# Reviewing an antibody Fv against XisI

The target is XisI from Cyanophyceae: MERLEYYRECIQKLLMEYSQGKTIDGEIDIEIIFDTQRDRYLLVNLGWNEHRRIYNCILHLEIKNGQIWIQRNQTDIKIAEKLVEIGIPKQDIILGLQPVYVREDTGFGVA

The starting Fv, numbered sequentially along each chain: VH: QVQLVQSGAEVRKPGASVKVSCKASGDISSNYAVSWVRQAPGQGLEWMGGIIPYLDIINYAQAFQGRVTITANESTSTAYMELSSLRSEDTAIYYCARLDLSLLSLDYWGAGTLVTVSS VL: DIQMTQSPSTLSASIGDRVTITCRASEGISDYLAWYQQKPGKAPKLLIYKADKLQSGAPSRFSGSGSGTDFTLTISSLQPDDFATYYCQQYTNGIFTFGGGTKLEIK

In silico complex, binder last:
């Protein structure tokens, strides 16, 4: 399996695993948005809390220049650690939710 | 403690297939993977492939792509490796080993299954 | 798949010697490297994980070092129980590769 195809499989399966069975009061669901052509992978909370519309991206991963970017993580998943556990090199994991000067101290990639 | 118990020795003729089982018992966590590693007589270790069951991720070494099939049954904590189109060069001890995902390493090994391929 | 070149293939040493075994990866593998010890007729046993972490129960005379492509296993003072075959192993992108092994023999 090519490296980028492996990254796509890993991202999709990790996000699918998190999303399964996640319904809040039956009113809020997790919407799964996978674009494998542009390499954009999102989980979005979608629904209603009484009279309030809920629309909130809780996970946003993407592949850019052969590296996996974690752009948003509002979940309790340590997604970067999960990627390491399946063998993805730390240099190919970018903590995009952190400014560049912070990334230099994380042991992950800087871009 | 984890124990990996493998099925017994097998003898096969060239061109046949063999399927080896590996049952985990003891203090098994839900976040595990299983790898298959073989060792021909007098030779080194050769990884064949592995499975991460909870993600349904299966990887094969390029040398075995197309001949090996790895599966798992989570309800019985058992993994299987099937090698097809056997040749005399496939005579080896076949190990299963647990991948500890936090260590990125094979921390528990089965005792091995001898597979002999002879005409 | 990433190739692991392990050297030497055979090493003769005396009890009390300091012994060094090396592995080189064909491309960068970060610190995703382990070392195993195997005695005849036995399954391999994990010694070092993540390049330099000593596995629980392994003797403190074993140490690992390196990152990227070049890695070293060191035995600070060789003991009789250490005569065995040693393998390095990388785990990157879901694929494992072992080095060819180093047989450590009594001089």
């Amino acid at each position: 399996m090519e490296r980028l195809e492996y990254y796509r499989e890993c991202i999709q399966k990790l996000l699918m695993e998190y999303s399964q069975g996640k319904t809040i009061d039956g009113e809020i669901d997790i919407e799964i948005i996978f674009d494998t052509q542009r390499d954009r992978y999102l989980l979005v909370n979608l629904g209603w809390n009484e009279h309030r519309r809920i629309y909130n991206c809780i996970l946003h991963l993407e592949i850019k220049n052969g590296q996996i970017w974690i752009q948003r993580n509002q979940t309790d998943i340590k997604i970067a650690e999960k990627l390491v556990e399946i063998g993805i090199p730390k240099q190919d994991i970018i903590l995009g939710l952190q400014p560049v000067y912070v990334r230099e101290d994380t042991g992950f990639g800087v871009a | 403690q984890v124990q990996l118990v493998q099925s017994g020795a097998e003898v096969r003729k060239p061109g046949a297939s063999v399927k080896v089982s590996c049952k985990a018992s003891g203090d098994i966590s839900s976040n595990y993977a299983v790898s298959w590693v073989r060792q021909a007589p007098g030779q080194g270790l050769e990884w064949m492939g592995g499975i991460i069951p909870y993600l349904d991720i299966i990887n094969y070494a390029q040398a075995f792509q197309g001949r090996v099939t790895i599966t798992a049954n989570e309800s019985t904590s058992t993994a299987y490796m099937e090698l097809s189109s056997l040749r005399s060069e496939d005579t080896a001890i076949y190990y299963c080993a647990r991948l500890d995902l936090s260590l990125l390493s094979l921390d528990y090994w089965g005792a091995g299954t001898l597979v002999t391929v002879s005409s | 798949d990433i190739q692991m070149t392990q050297s030497p293939s055979t090493l003769s040493a005396s009890i009390g010697d300091r012994v060094t075994i090396t592995c080189r990866a064909s491309e960068g593998i970060s610190d995703y490297l382990a070392w195993y010890q195997q005695k005849p007729g036995k399954a391999p046993k994990l010694l070092i994980y993540k390049a330099d972490k000593l596995q629980s129960g392994a003797p403190s005379r074993f140490s690992g070092s390196g990152s990227g492509t070049d890695f070293t296993l060191t035995i600070s003072s060789l003991q009789p129980d250490d005569f065995a075959t040693y393998y390095c192993q990388q785990y990157t992108n879901g694929i494992f590769t072992f080095g060819g092994g180093t047989k450590l023999e009594i001089k």

All structures and binding outcomes here are computed predictions, and none has been measured.

## CDR-L1 and CDR-L3

The first variant, heavy D56S/I57M with light Y32L, scores below the starting design. Light Y32 lies across target V84 and G87 to K90, hydrogen bonding to the backbone of I88 and K90. Leucine keeps no steady contact, and the salt bridge from light D31 to target K90 also disappears. These losses probably outweigh the closer packing of heavy M57 on the target's first helix.

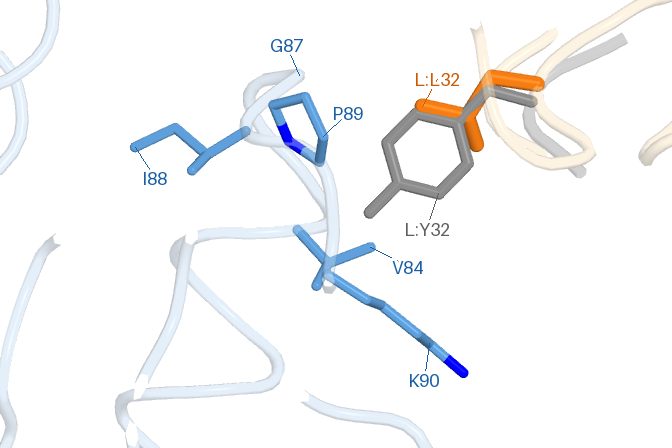
Light Y32L beside target V84 and G87 to K90, with the old side chain gray, the new one orange and target residues blue. Only one of the repeated predictions is pictured each time, with dashes for its possible hydrogen bonds; the text follows the consensus of the predictions, so the two can differ.

Heavy Y54S with light Y32H/Y91H is predicted to impair binding severely, and the complex cannot be placed reliably. In the incumbent, heavy Y54 rests on target E17, while the light tyrosines cover the stretch from target V84 to K90. Smaller polar residues may leave too little surface to bury.

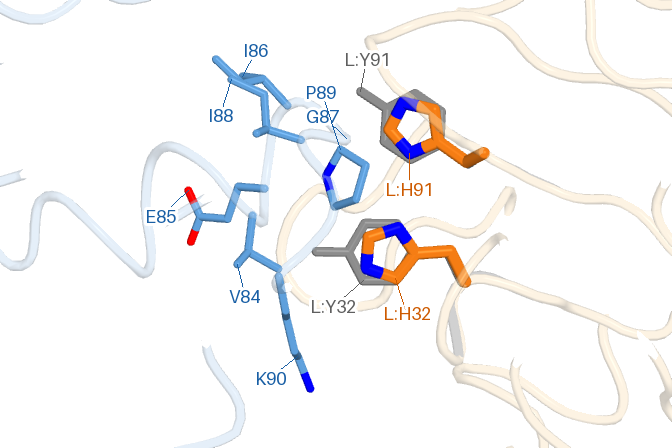
Light Y32H/Y91H laid onto the earlier pose, near target V84 to K90.

Light T92Y/N93M/G94F scores far below the incumbent, with no dependable model of the complex. The original light N93 and G94 pair their backbones with target G87 and I86. Such a close approach may leave no room for a run of bulky side chains.

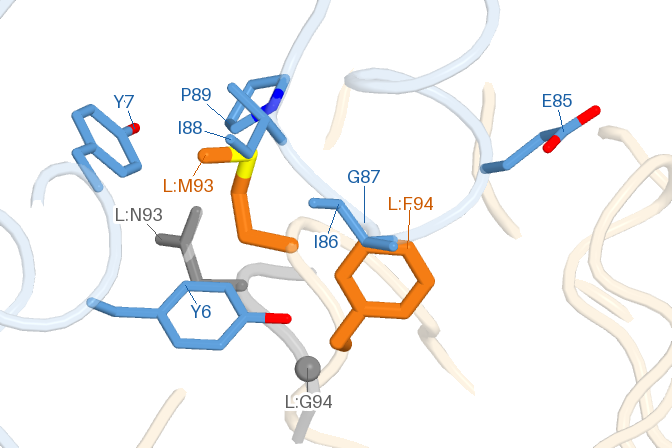
Light N93M/G94F laid onto the earlier pose, near target Y6, Y7 and E85 to P89.

Heavy P53V with light Y91F/N93Y outperforms the starting design in silico and becomes the incumbent. Light Y93 keeps the backbone bond to target G87, packs against R3, Y7 and P89, and hydrogen bonds to R3. Light F91 gives up a bond to the target E85 backbone but still covers I86 and G87. Heavy V53 makes no steady contact, though nearby heavy L55 and I57 now rest on target K13. The new tyrosine is a plausible contributor, but its effect is not isolated.

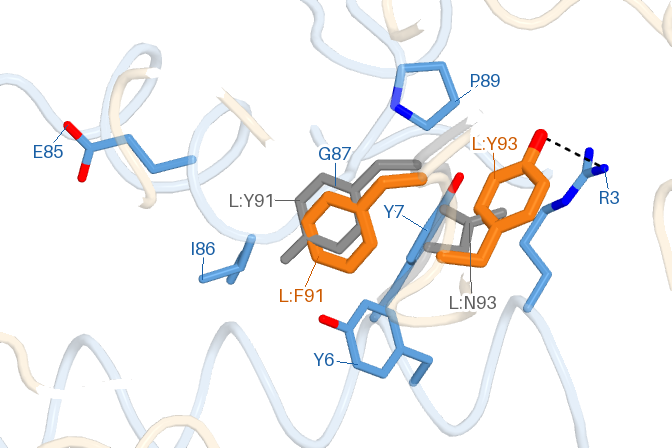
Light Y91F/N93Y with target R3, Y6, Y7, E85, I86, G87 and P89.

Heavy D56S with light Y93K/G94Y is predicted to be very harmful and yields no trustworthy pose. Lysine replaces the ring that lay against target R3 with a like charge, and light position 94 again takes on bulk. Either could be responsible.

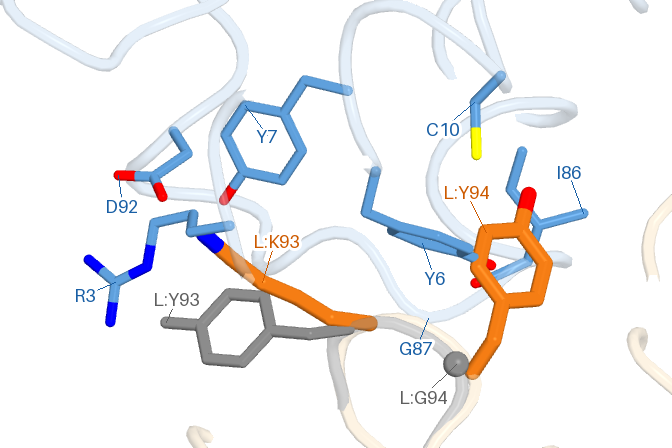
Light Y93K/G94Y laid onto the earlier pose, near target R3, Y6, Y7, I86 and G87.

Light Y32F/F91L/Y93N underperforms by a wide margin in silico. Light F32 lacks the hydroxyl that bonded to the target backbone, light L91 only grazes target G87, and light N93 bonds to target Y7 but leaves P89. Heavy L104 also loses target V84 and E85, suggesting a general loosening around this loop.

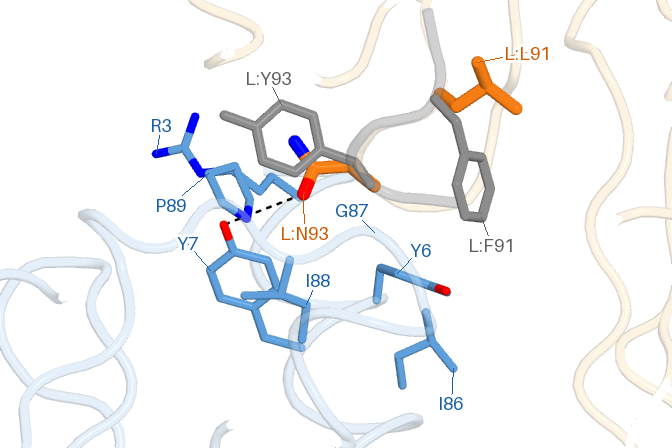
Light F91L/Y93N with target R3, Y6, Y7 and I86 to P89.

Heavy I52G with light Y93K/G94E falls far below the incumbent, and its placement is uncertain. Glycine removes the side chain that heavy I52 pressed against target I86. Light K93 again risks repulsion from target R3, and light E94 brings a charge near the nonpolar side chains of target Y6 and I86.

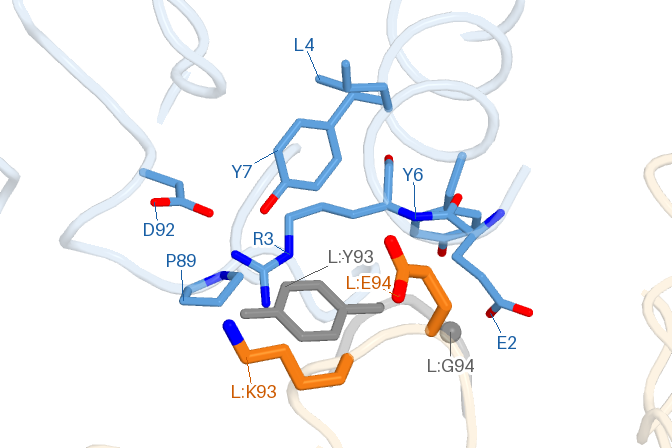
Light Y93K/G94E laid onto the earlier pose, near target R3, Y6, Y7 and P89.

Heavy D100K with light S30D/Y32M is predicted to improve binding, and all three substitutions carry forward. Light M32 packs on target G87, I88 and P89 without tyrosine's hydrogen bonds. Light D30, where serine only brushed target Q91, now meets P89 and bonds to the K90 backbone. This compensation may explain why losing the tyrosine is tolerated here. Heavy K100 has no steady target contact, while heavy L55 gains a backbone bond to target K13.

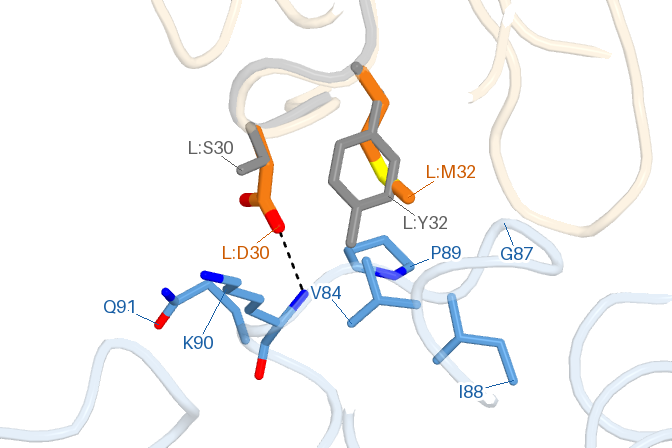
Light S30D/Y32M with target V84 and G87 to Q91.

## CDR-H2 and the interface rim

Heavy Y54F/I58F with light Y93R is predicted to impair binding sharply, leaving no credible pose. Heavy F54 retains the ring that rested on target E17, and heavy I58 hardly reached target M1. The likelier problem is light R93, which puts a positive charge beside target R3.

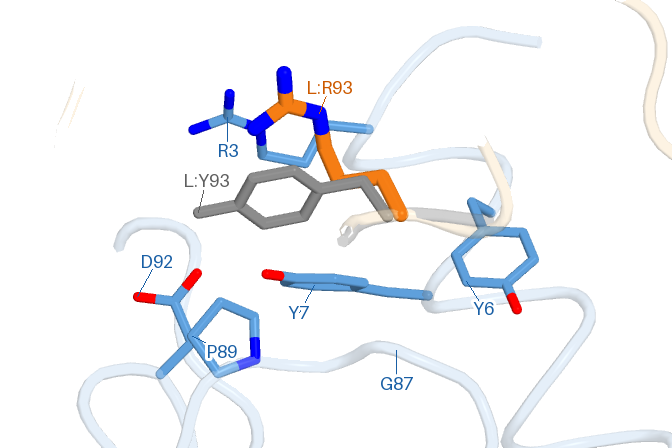
Light Y93R laid onto the earlier pose, near target R3, Y6, Y7, G87 and P89.

Heavy N31D/I58T/L103E is predicted to be harmless but no help, so the incumbent stays. Heavy T58 skims target M1 as isoleucine did, and heavy E103 makes no steady contact. Heavy D31 approaches the like charge of target E85, and light D30 and M32 lose some packing, without an evident net cost.

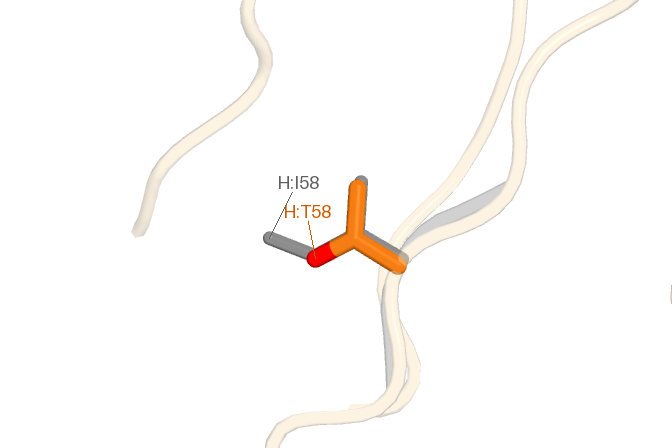
Heavy I58T, with no target residue close enough to be drawn.

Heavy N59W with light D30H/T92Y scores far below the incumbent and has no reliable pose. Heavy N59 sat against target M1 and Y6, and light D30 and T92 both touched target P89. Rings may crowd these sites, which compact side chains already fill.

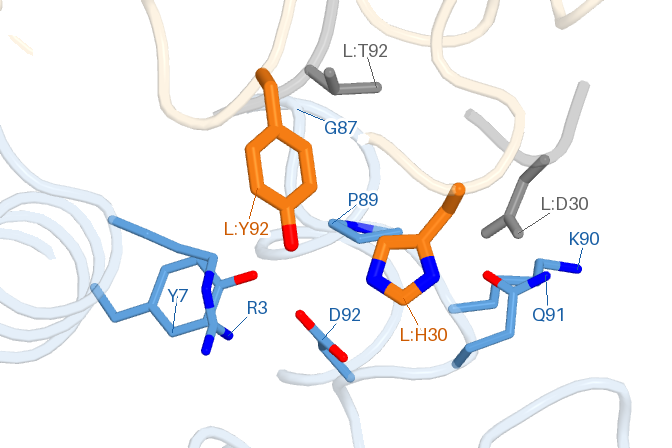
Light D30H/T92Y laid onto the earlier pose, near target R3, Y7, G87 and P89 to D92.

Heavy S102E with light D30N/Y93D is predicted to be strongly harmful. Light D93 forms a salt bridge with target R3, but it loses the ring's packing on Y7 and P89 and lies near acidic target D92. Heavy E102 likewise meets a like charge in target E85, and light N30 trades the target K90 backbone for Q91. The salt bridge apparently cannot offset these changes.

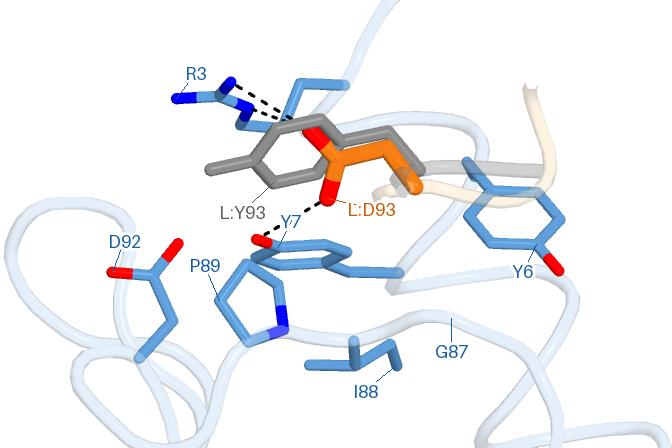
Light Y93D with target R3, Y6, Y7, G87, P89 and D92.

Heavy I57L with light E27D/G94N underperforms heavily in silico, conservative as it looks. Heavy L57 shifts from target C10 and K13 toward I86, and heavy L55 loses K13 too. Light D27 appears too short to keep glutamate's salt bridge with target R3. Light N94 adds packing on target Y6, seemingly too little to compensate.

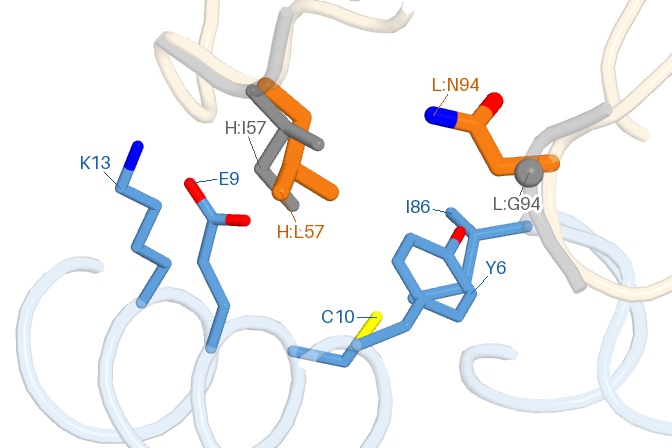
Heavy I57L and light G94N with target Y6, E9, C10, K13 and I86.

Light D30Y/M32Y/K53N scores below the incumbent. The restored light Y32 recovers its bonds to the target I88 and K90 backbone, while light Y30 packs on target P89 and Q91 without aspartate's bond to K90. Light N53 makes no steady contact, and heavy L55 loses its bond to target K13. The contacts do not clearly explain the decline.

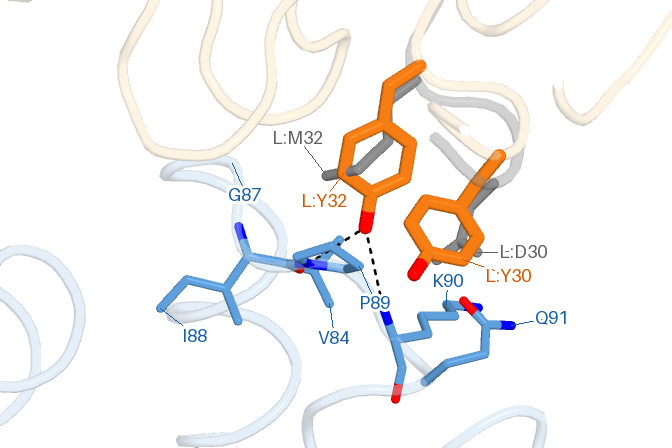
Light D30Y/M32Y with target V84 and G87 to Q91.

## CDR-H3 and the neighboring loops

Heavy L55V/N59Y/S102E is predicted to impair binding greatly, and the model settles on no convincing pose. Valine may be too short to span target K13, L14 and E17 as heavy L55 does. The variant also repeats two suspect changes, a ring at heavy 59 and an acid at heavy 102 beside target E85.

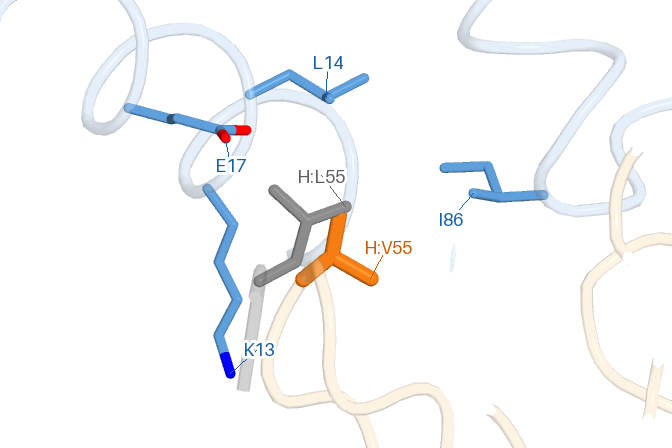
Heavy L55V near target K13, L14, E17 and I86.

Heavy I58T/S102G with light F96L is predicted to be helpful and becomes the incumbent. Heavy S102 only grazed target E85, whereas G102 pairs with it backbone to backbone, perhaps because glycine lets the loop come closer. Heavy T58 still skims target M1, and light L96 has no steady contact. Heavy L55 gains target I86 and light Y93 gains target Y6, but heavy L104 leaves target E85 and light D30 lets go of target P89 and K90. Glycine offers the most direct explanation, although it is not tested alone.

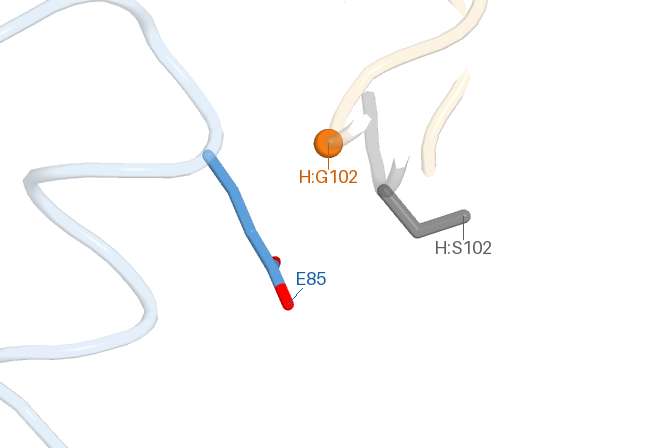
Heavy S102G beside target E85.

Heavy D56E with light F91G/G94R scores far below the incumbent. Heavy E56 preserves the backbone bond to target K13, but light G91 loses the ring's contact with target G87. Light R94 reaches target Y6 and I86, while heavy L55 loses I86 and heavy N59 leaves target M1. The arginine may be displacing CDR-H2, despite extra packing by light Y93.

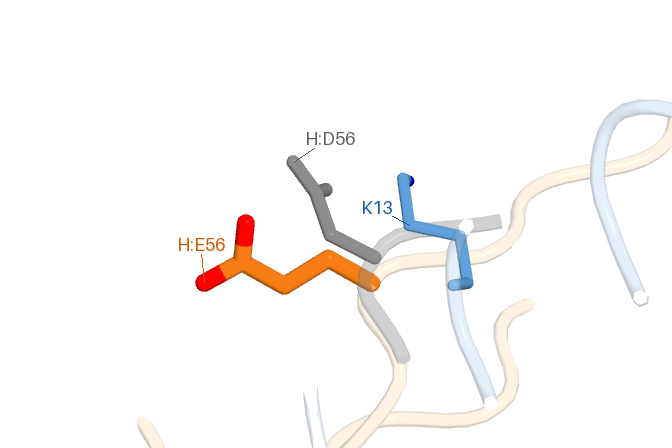
Heavy D56E beside target K13.

Heavy Y54R/L104R with light Y93I underperforms badly in silico, and the Fv adopts a different pose. Heavy R54 no longer touches target E17. Heavy R104 leaves target I86 for salt bridges with target E104 and D105, and light I93 moves from target R3, Y6 and G87 to G107. The new charge pairs seem a poor exchange for the original packing.

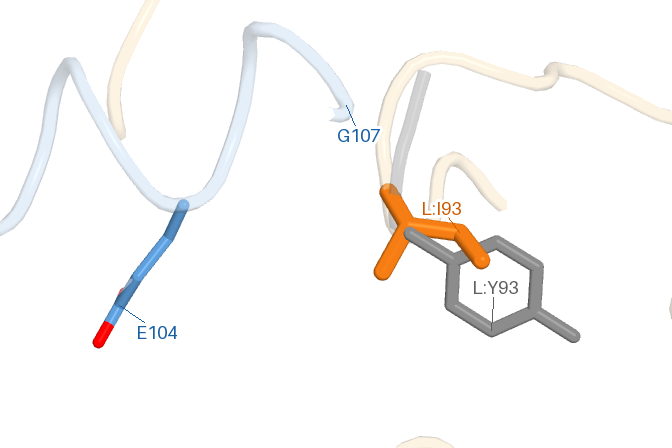
Light Y93I near target E104 and G107, with the old binder laid onto the new pose.

## The interface as a whole

The best design carries heavy P53V/I58T/D100K/S102G and light S30D/Y32M/Y91F/N93Y/F96L. It scores far above the starting design, with a confidently predicted interface.

Its sequence: VH: QVQLVQSGAEVRKPGASVKVSCKASGDISSNYAVSWVRQAPGQGLEWMGGIIVYLDITNYAQAFQGRVTITANESTSTAYMELSSLRSEDTAIYYCARLKLGLLSLDYWGAGTLVTVSS VL: DIQMTQSPSTLSASIGDRVTITCRASEGIDDMLAWYQQKPGKAPKLLIYKADKLQSGAPSRFSGSGSGTDFTLTISSLQPDDFATYYCQQFTYGILTFGGGTKLEIK

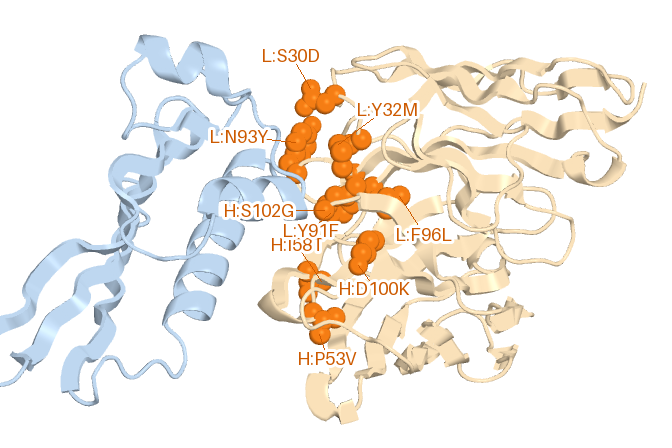
The final complex, with the target pale blue, the binder pale orange and side chains that differ from the start as orange spheres.

The predictions favor a binder that combines nonpolar packing with backbone pairing around target E85 to G87. Heavy I52, L55, L101 and L104 gather on target I86, light F91 covers target G87, and heavy G102 and light Y93 bond to the backbones of target E85 and G87. Along the target's first helix, they favor aliphatic heavy L55 and I57, with backbone bonds from heavy L55 and D56 to target K13 and heavy Y54 against target E17. Near the target's N terminus, they favor tyrosine at light 93, glutamate at light 27 to reach target R3, and compact residues at heavy 59 and light 92. CDR-L1 positions 30 and 32 are less settled, since neither is a firm contact in the final model.

Because substitutions always come in groups, the cautions rest on recurring patterns. Every variant that replaces light G94 or Y93 is predicted to be much worse, as is every one with a nonaromatic or histidine residue at light 91, a ring at heavy 59 or light 92, or glutamate at heavy 102. The predictions favor keeping the close approaches small and avoiding like charges right against target R3 and E85, and they give no support to trading established packing for a new salt bridge.